A tyrosine sits near one end of a long, largely hydrophobic stretch of helical surface on EspC, a type VII (ESX) excreted virulence factor from Actinoplanes. Leucines, valines and threonines run along the site, with charged residues at its edges. Our binder is a 70-residue miniprotein that lays two helices against it. All structures and outcomes here are computed rather than measured, so the predicted effects on binding may be mistaken.

The target, possibly one domain of the full protein: MRSEPAHASEGHAIGTADGRLVADCVKLWQAGEYQLKPLAARYGAVVTEILRAEPGLSALGRDPMLGGPYGPFHAAWQALTDEAIRVLRTTSENLSATADVLILASELYAGADRDNAVAFEAERGRIEDAKNGAGPR

The starting binder: VLEKLKETNEAYGEFSSKIAAILARPKKMEEEGEDEEEAEKERERQREEVAEIADEAVARAERDEEELFN

Structure prediction before any mutation:
Amino acid sequence: MRSEPAHASEGHAIGTADGRLVADCVKLWQAGEYQLKPLAARYGAVVTEILRAEPGLSALGRDPMLGGPYGPFHAAWQALTDEAIRVLRTTSENLSATADVLILASELYAGADRDNAVAFEAERGRIEDAKNGAGPR
Amino acid sequence: VLEKLKETNEAYGEFSSKIAAILARPKKMEEEGEDEEEAEKERERQREEVAEIADEAVARAERDEEELFN
Repeated sequence: MRSEPAHASEGHAIGTADGRLVADCVKLWQAGEYQLKPLAARYGAVVTEILRAEPGLSALGRDPMLGGPYGPFHAAWQALTDEAIRVLRTTSENLSATADVLILASELYAGADRDNAVAFEAERGRIEDAKNGAGPR
Repeated sequence: VLEKLKETNEAYGEFSSKIAAILARPKKMEEEGEDEEEAEKERERQREEVAEIADEAVARAERDEEELFN
């Protein structure tokens, strides 16, 4: 009757965690963190490049062959550029918001049970280590 | 290209709204029922609904990467 070292281990194996639920939560987190957030960043990068090119594009819209700074081409060129930037920025924001709610959902669903939360965080850590290339020190 | 970008914008806004709405529901379901089996089925259904929306969002994102950035 002396110690039952294995009885405390009924939970030490991941068998007390719902493995399917944990895997589903990891999938939700990966969708947000590694699928949607990088795409949001790509939209943001496009906005940055448009803004970098803006002075040259504005000068083109003022070309005398196209009606100069007060001609209809300049106004249309500027309006198109402004609208594209607005849509790209908003799309980047919507992608980030979707990613954030997916990550939140994964944490809420896994966090409802301590054993699931532990298993979920362990798996996230493994995946982050693999993707970030945490090399030897 | 601008019209495709606007469609993409609206799709991602809709995904985030749907998921947020589902996340707002689950705790109220537990308080309504003394029938624990029915409450657990509803929680599982809601988790599956979020997973389906996530799959749609990822599929859209993969298509957008292929069409808009390649």

That tyrosine is the target's Tyr109, and the binder's Leu23, Arg47 and Val50 gather around it. The binder's first helix follows the target from Glu83 to Tyr109, while its second crosses the region from Leu21 to Tyr43. Mutations always refer to the binder, and each variant is built on the running best and compared with it.

The first variant combines E65I and F69W, and it is predicted to bind worse. At the end of the second helix, Trp69 keeps the phenylalanine's contacts with the target's Leu39, Arg42 and Tyr43 and adds Val46. Ile65, however, gives up a salt bridge to Arg42 and only grazes the surface. The lost charge pair may outweigh the larger ring.

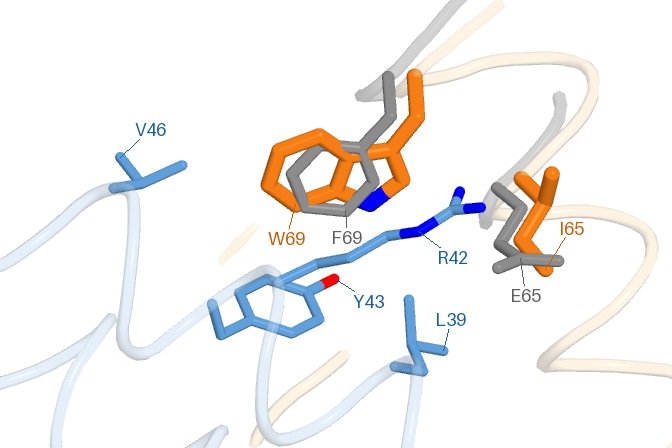
F69W and E65I beside the target's Leu39, Arg42, Tyr43 and Val46, with old side chains gray, new ones orange and target residues blue. Only one of the repeated predictions is pictured each time, with dashes for its possible hydrogen bonds; the description keeps to bonds found in a majority of the models.

With R47M and A61L, the modelled interaction gets weaker. Met47 adds the target's Asp24, Cys25 and Leu28 to the arginine's partners, and Leu61 settles against Gln35, Leu36 and Leu39. Elsewhere, binder Gln46 reaches Tyr109, but Val50 loses it and Val58 leaves the target's Ala31. The new side chains may gain contact by disturbing the rest of the helix.

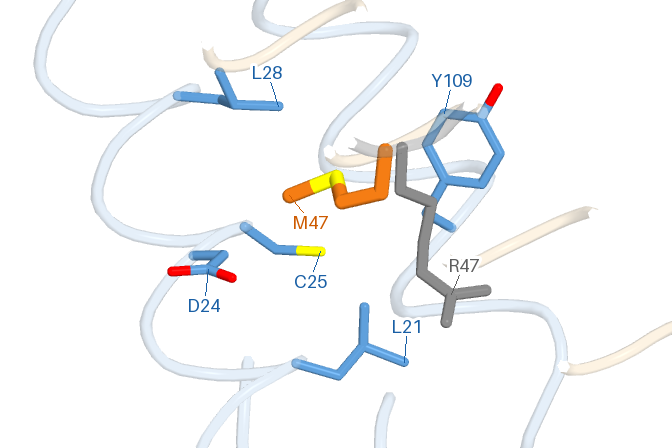
R47M among the target's Leu21, Asp24, Cys25, Leu28 and Tyr109.

Pairing L2R with V50Y ranks far lower, and the binder can no longer be placed reliably. Leu2 had covered the target's Glu83, Ala84 and Val87, while Val50 sat against Leu28 and Tyr109. A charge at the first spot or a bulky ring at the second could spoil the fit.

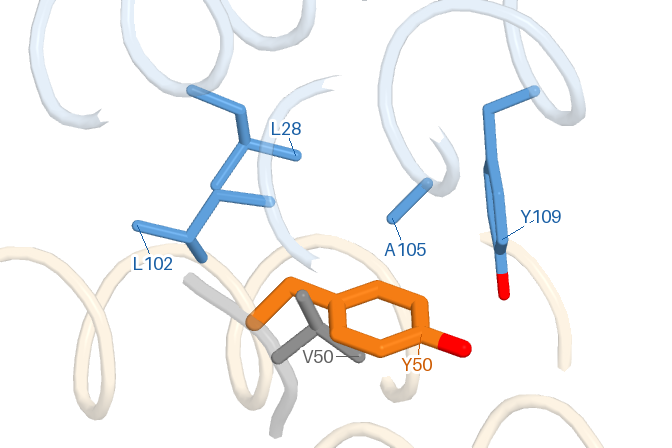
V50Y with the target's Leu28, Leu102, Ala105 and Tyr109.

Next come K6T, I19R, R47M and A61L, whose predicted effect is strongly negative. There is no dependable complex to inspect. Threonine cannot reproduce Lys6's salt bridge to the target's Glu83, and Arg19 brings a charge to where isoleucine met Val101 and Leu102. Either could explain why this fares worse than R47M and A61L did as a pair.

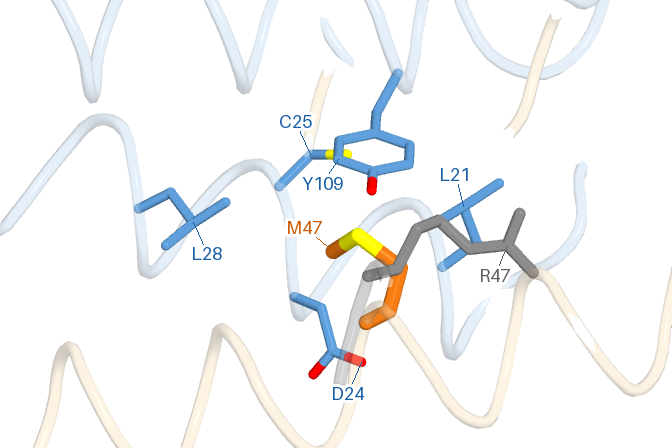
R47M and the target's Leu21, Asp24, Cys25, Leu28 and Tyr109.

N9Y with A57L comes out far behind in the prediction, leaving the binding mode uncertain. Asn9 had rested on the target's Thr90 and Thr91 and hydrogen-bonded to Asn94, while Ala57 just brushed Leu36. Both replacements are larger, so crowding is plausible, though its source is unclear.

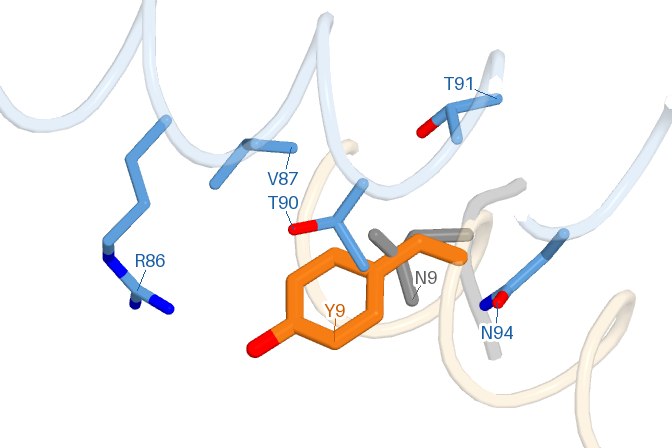
N9Y near the target's Arg86, Val87, Thr90, Thr91 and Asn94.

A variant carrying N9T, G13L, S16V and A54I is predicted to bind much worse, with no trustworthy arrangement of the chains. The original residues are small and lie by the target's Thr90, Thr91, Asn94, Ala97, Thr98 and Leu102. Branched side chains may hold the helices too far apart here, and threonine and valine are also relatively poor helix formers.

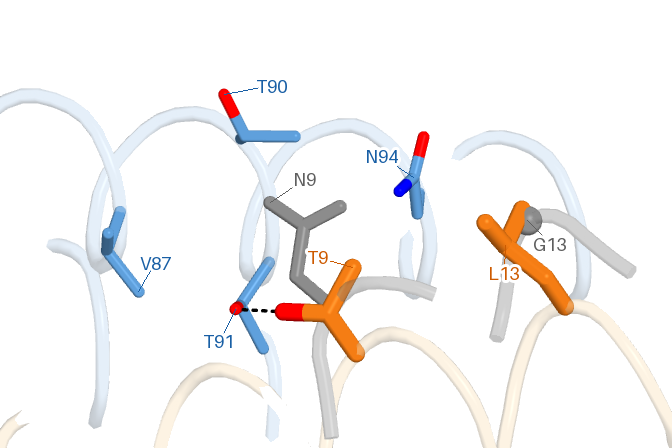
N9T and G13L facing the target's Val87, Thr90, Thr91 and Asn94.

The combination of L5I, E44D, V50L and D55Q ranks lower. Ile5 adds the target's Tyr43 and Val87 to its contact with Leu88, although binder Leu2 and Lys6 lose some contact with Glu83. Leu50 keeps the valine's partners, and position 44 stays off the interface. Gln55 drops the aspartate's salt bridge to the target's Lys27, which is one likely cost.

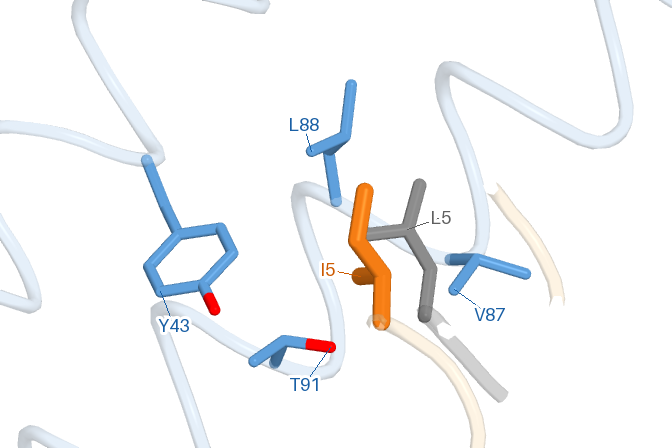
L5I beside the target's Tyr43, Val87, Leu88 and Thr91.

Under L23Y and D55E, the modelled interaction gets much weaker. Leu23 had touched the target's Leu104, Ala105, Leu108 and Tyr109, but the tyrosine reaches only the leucines. Glu55 keeps its negative charge yet loses the salt bridge to the target's Lys27. That pairing seems to depend on side-chain length as well as charge.

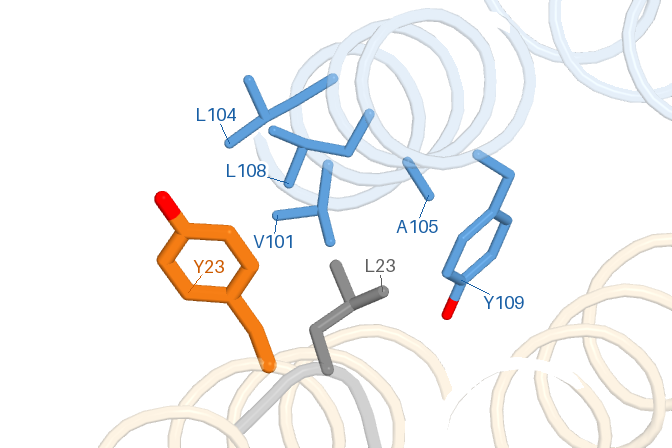
L23Y against the target's Val101, Leu104, Ala105, Leu108 and Tyr109.

For V50S and V58A, the predicted effect is negative. Ser50 stays against the target's Leu28 and Tyr109 and even hydrogen-bonds to the tyrosine, while Ala58 keeps Gln35 but loses Ala31. Both mutations remove nonpolar surface, and a hydrogen bond that must compete with water may be poor compensation.

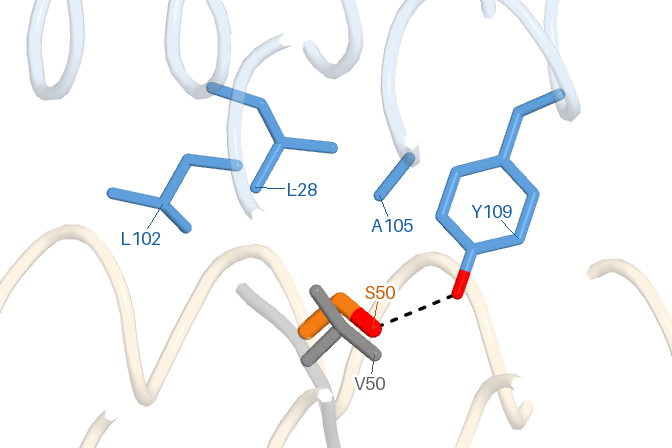
V50S with the target's Leu28, Leu102, Ala105 and Tyr109.

L5T together with Y12W comes out behind in the prediction. Thr5 touches the target's Val87 and Leu88, but brings a hydroxyl into that greasy patch. Trp12 gains Leu36 and more of Thr98 while losing Thr91. The polar threonine or the shifted ring could be responsible.

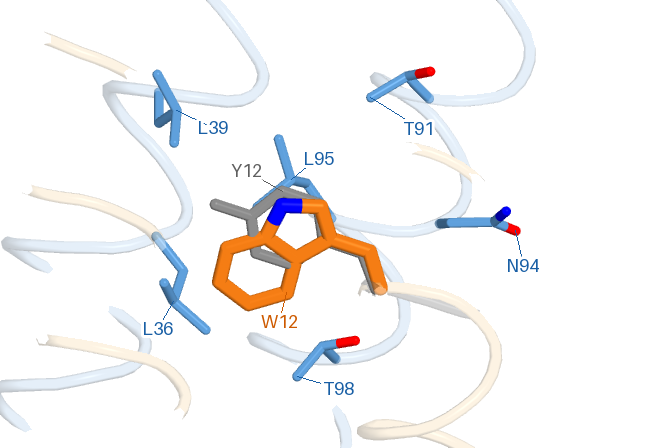
Y12W among the target's Leu36, Leu39, Thr91, Asn94, Leu95 and Thr98.

The variant with L5I and A51L is predicted to bind better and becomes the running best. Ile5 spreads from the target's Leu88 to Tyr43, Val87 and Thr91, and Leu51 lies against Asp24 and Leu28, where alanine hardly reached. Binder Thr8 and Tyr12 also gain contacts. Extra nonpolar contact probably helps, although L5I has already appeared in a losing variant, so its company matters.

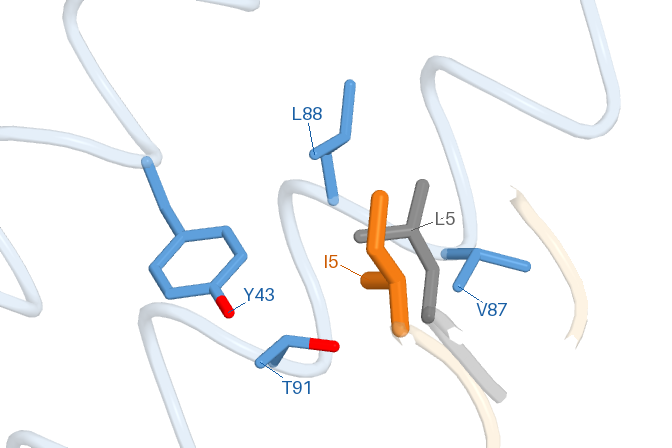
L5I and the target's Tyr43, Val87, Leu88 and Thr91.

Adding N9A, S16A, P26Y and E48K makes the modelled interaction stronger, and all four are carried forward. Ala9 gives up side-chain hydrogen bonds but stays against the target's Thr90 and Thr91 and keeps the backbone bond to Asn94. Ala16 retains Ala97 and Thr98. Tyr26 and Lys48 make no lasting target contact. Elsewhere, binder Arg43, Gln46 and Arg47 gain the target's Ala112, Tyr109 and Asp24, respectively, while Ile5 loses Tyr43 and Thr91. Alanine may suit these close approaches and steady the helix, though removing the proline could also contribute.

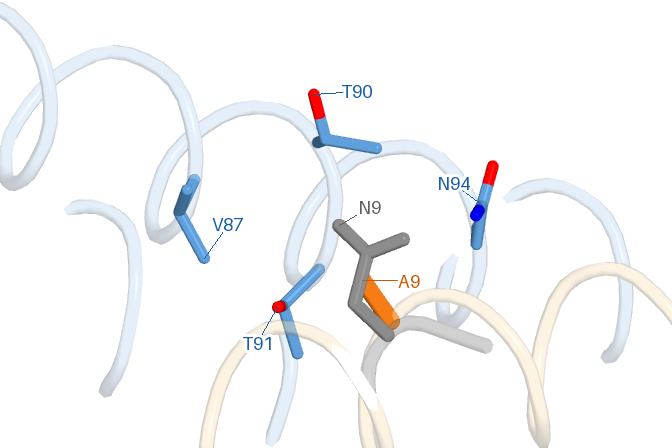
N9A facing the target's Val87, Thr90, Thr91 and Asn94.

K6R with L51A ranks about the same, so the running best stays. Arg6 preserves the salt bridge to the target's Glu83 but comes near the like-charged Arg86. Ala51 surrenders most of the leucine's contact with the target's Asp24, Lys27 and Leu28. Either Leu51 matters little in this background, or the two mutations offset each other.

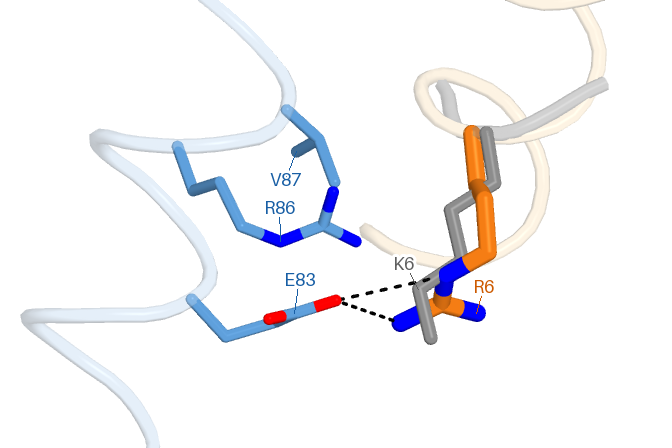
K6R near the target's Glu83, Arg86 and Val87.

With R43A and Q46F, the design falls far behind in the prediction. Ala43 cannot reach the target's Ala112, and Phe46 trades the glutamine's side-on contact with Tyr109 for a backbone hydrogen bond. Binder Leu23 also loses Tyr109, though Tyr26 picks it up. This end of the site appears to suit the long, flexible polar residues it had.

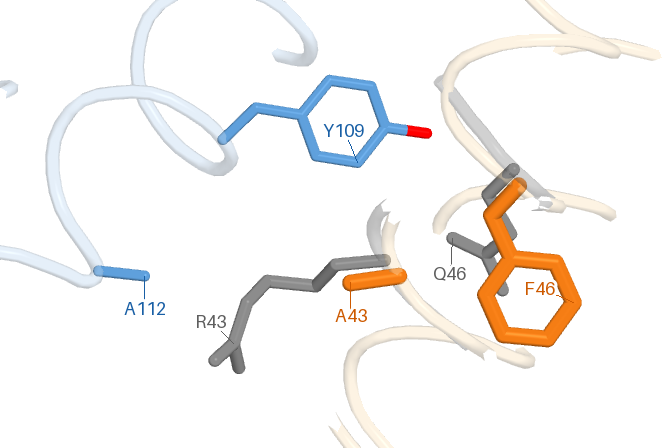
Q46F and R43A beside the target's Tyr109 and Ala112.

The predicted effect of I22L and E38V is positive, and both join the running best. Ile22 only skimmed the target's Tyr109, and neither Leu22 nor Val38 holds a target contact. The contacts do not explain the gain, which might arise within the binder's own fold.

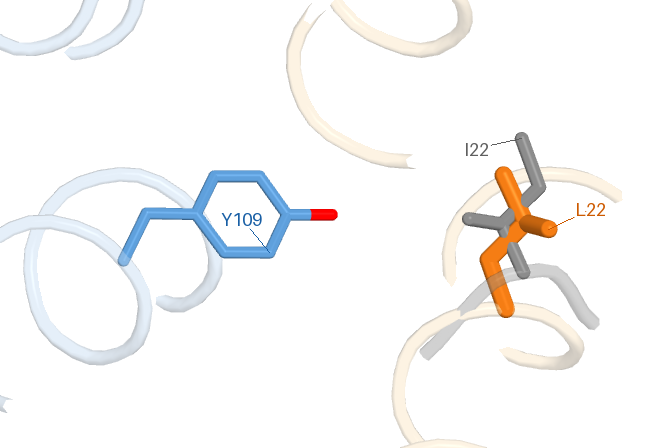
I22L near the target's Tyr109.

L23V and K28R leave predicted binding essentially unchanged and are not kept. Val23 holds the target's Ala105 and Leu108 but lets go of Leu104 and Tyr109, and binder position 28 remains outside the interface. A smaller aliphatic residue seems tolerable here, so lost contacts at position 23 probably do not account for the earlier L23Y result on their own.

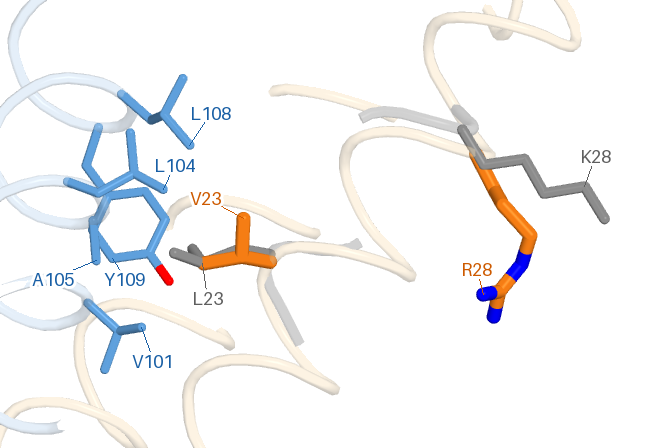
L23V and K28R, with the target's Val101, Leu104, Ala105, Leu108 and Tyr109.

A variant with I5A, A9Y, R47Y and E62L ranks lower. Ala5 largely vacates the target's Val87 and Leu88. Tyr9 does find room this time, reaching Val87 and hydrogen-bonding to Arg86. Tyr47 keeps the arginine's neighbours but loses the salt bridge it now makes to Asp24, and Leu62 drops a faint contact with Gln35. The losses at positions 5 and 47 are plausible causes.

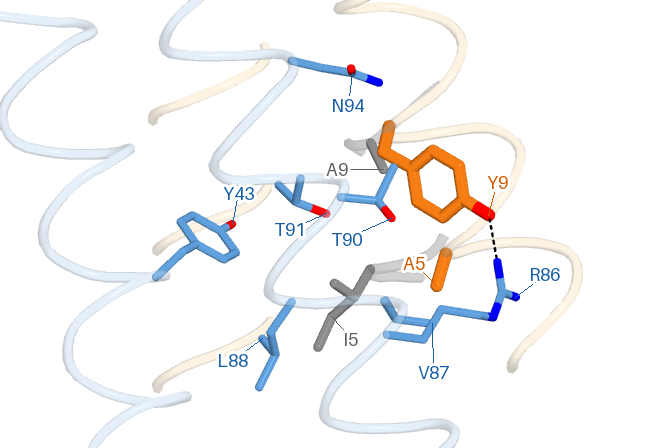
A9Y and I5A by the target's Tyr43, Arg86, Val87, Leu88, Thr90, Thr91 and Asn94.

A16D, K27V, A61F and F69E together are predicted to bind far worse, and no convincing complex emerges. Asp16 puts a charge where alanine sat against the target's Ala97 and Thr98, and Glu69 removes the ring that covered Leu39, Arg42, Tyr43 and Val46. Both look costly. Phe61 also adds bulk near Leu36 and Leu39, while binder position 27 had no regular partner.

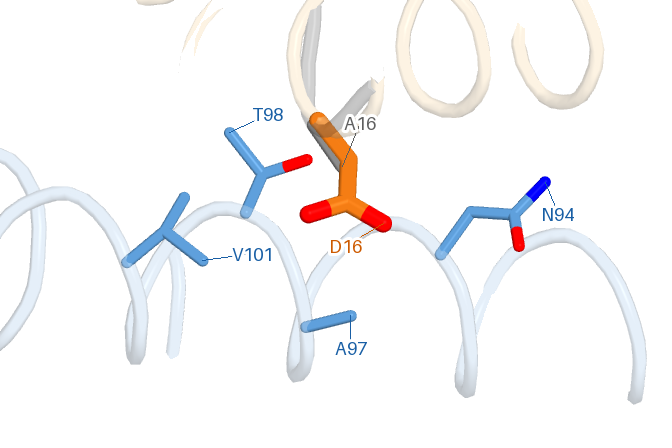
A16D facing the target's Asn94, Ala97, Thr98 and Val101.

With G13S, K27R, E40K and R47F, the modelled interaction gets weaker. Ser13 and Arg27 only brush the target, and Lys40 stays clear. Phe47 gains the target's Cys25 and Leu28 but forfeits the Asp24 salt bridge. Binder Leu23 and Gln46 lose interactions with Tyr109, and Arg43 leaves Ala112. The ring may unsettle this whole cluster.

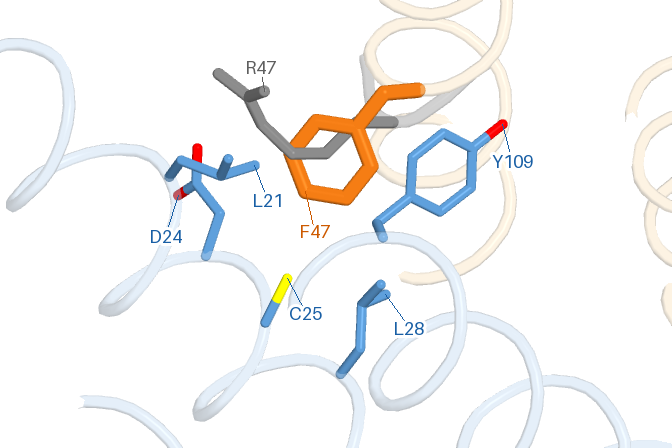
R47F among the target's Leu21, Asp24, Cys25, Leu28 and Tyr109.

The best design overall carries L5I, N9A, S16A, I22L, P26Y, E38V, E48K and A51L. It ranks far higher than the start, and its interface is predicted with confidence.

Its sequence: VLEKIKETAEAYGEFASKIAALLARYKKMEEEGEDEEVAEKERERQRKEVLEIADEAVARAERDEEELFN

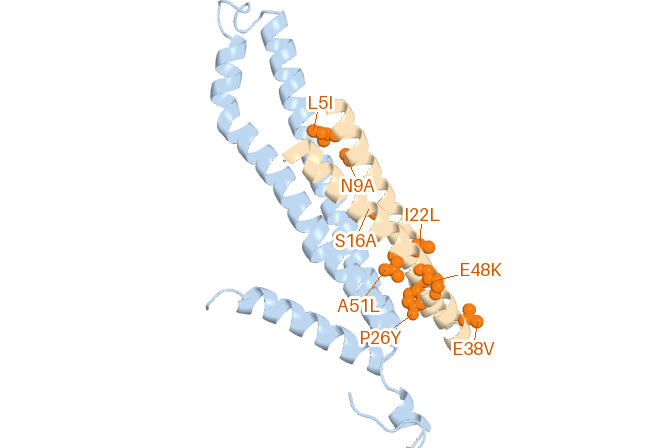
The final complex, with the target pale blue, the binder pale orange and side chains that differ from the start shown as orange spheres.

The predictions favor a binder whose first helix presents a mostly nonpolar stripe. That means aliphatic residues at positions 2 and 5 for the target's Val87 and Leu88, alanines at 9 and 16 along Thr90 to Thr98, and tyrosine at 12 beside Leu95. Isoleucine at 19 covers Val101 and Leu102, and leucine or valine at 23 meets Ala105 and Leu108. On the second helix, they favor valines at 50 and 58 and phenylalanine at 69, with Arg43, Gln46 and Arg47 around the target's Tyr109.

They also favor salt bridges along the edges, from binder Lys6, Arg47, Asp55 and Glu65 to the target's Glu83, Asp24, Lys27 and Arg42, respectively. Every variant that replaced Arg47 or Asp55 ranks lower. Because mutations always came in groups, these preferences are inferences, but the predictions argue against charges in the nonpolar stripe, bulk where the helices approach closely, and trading an edge charge pair for more hydrophobic contact.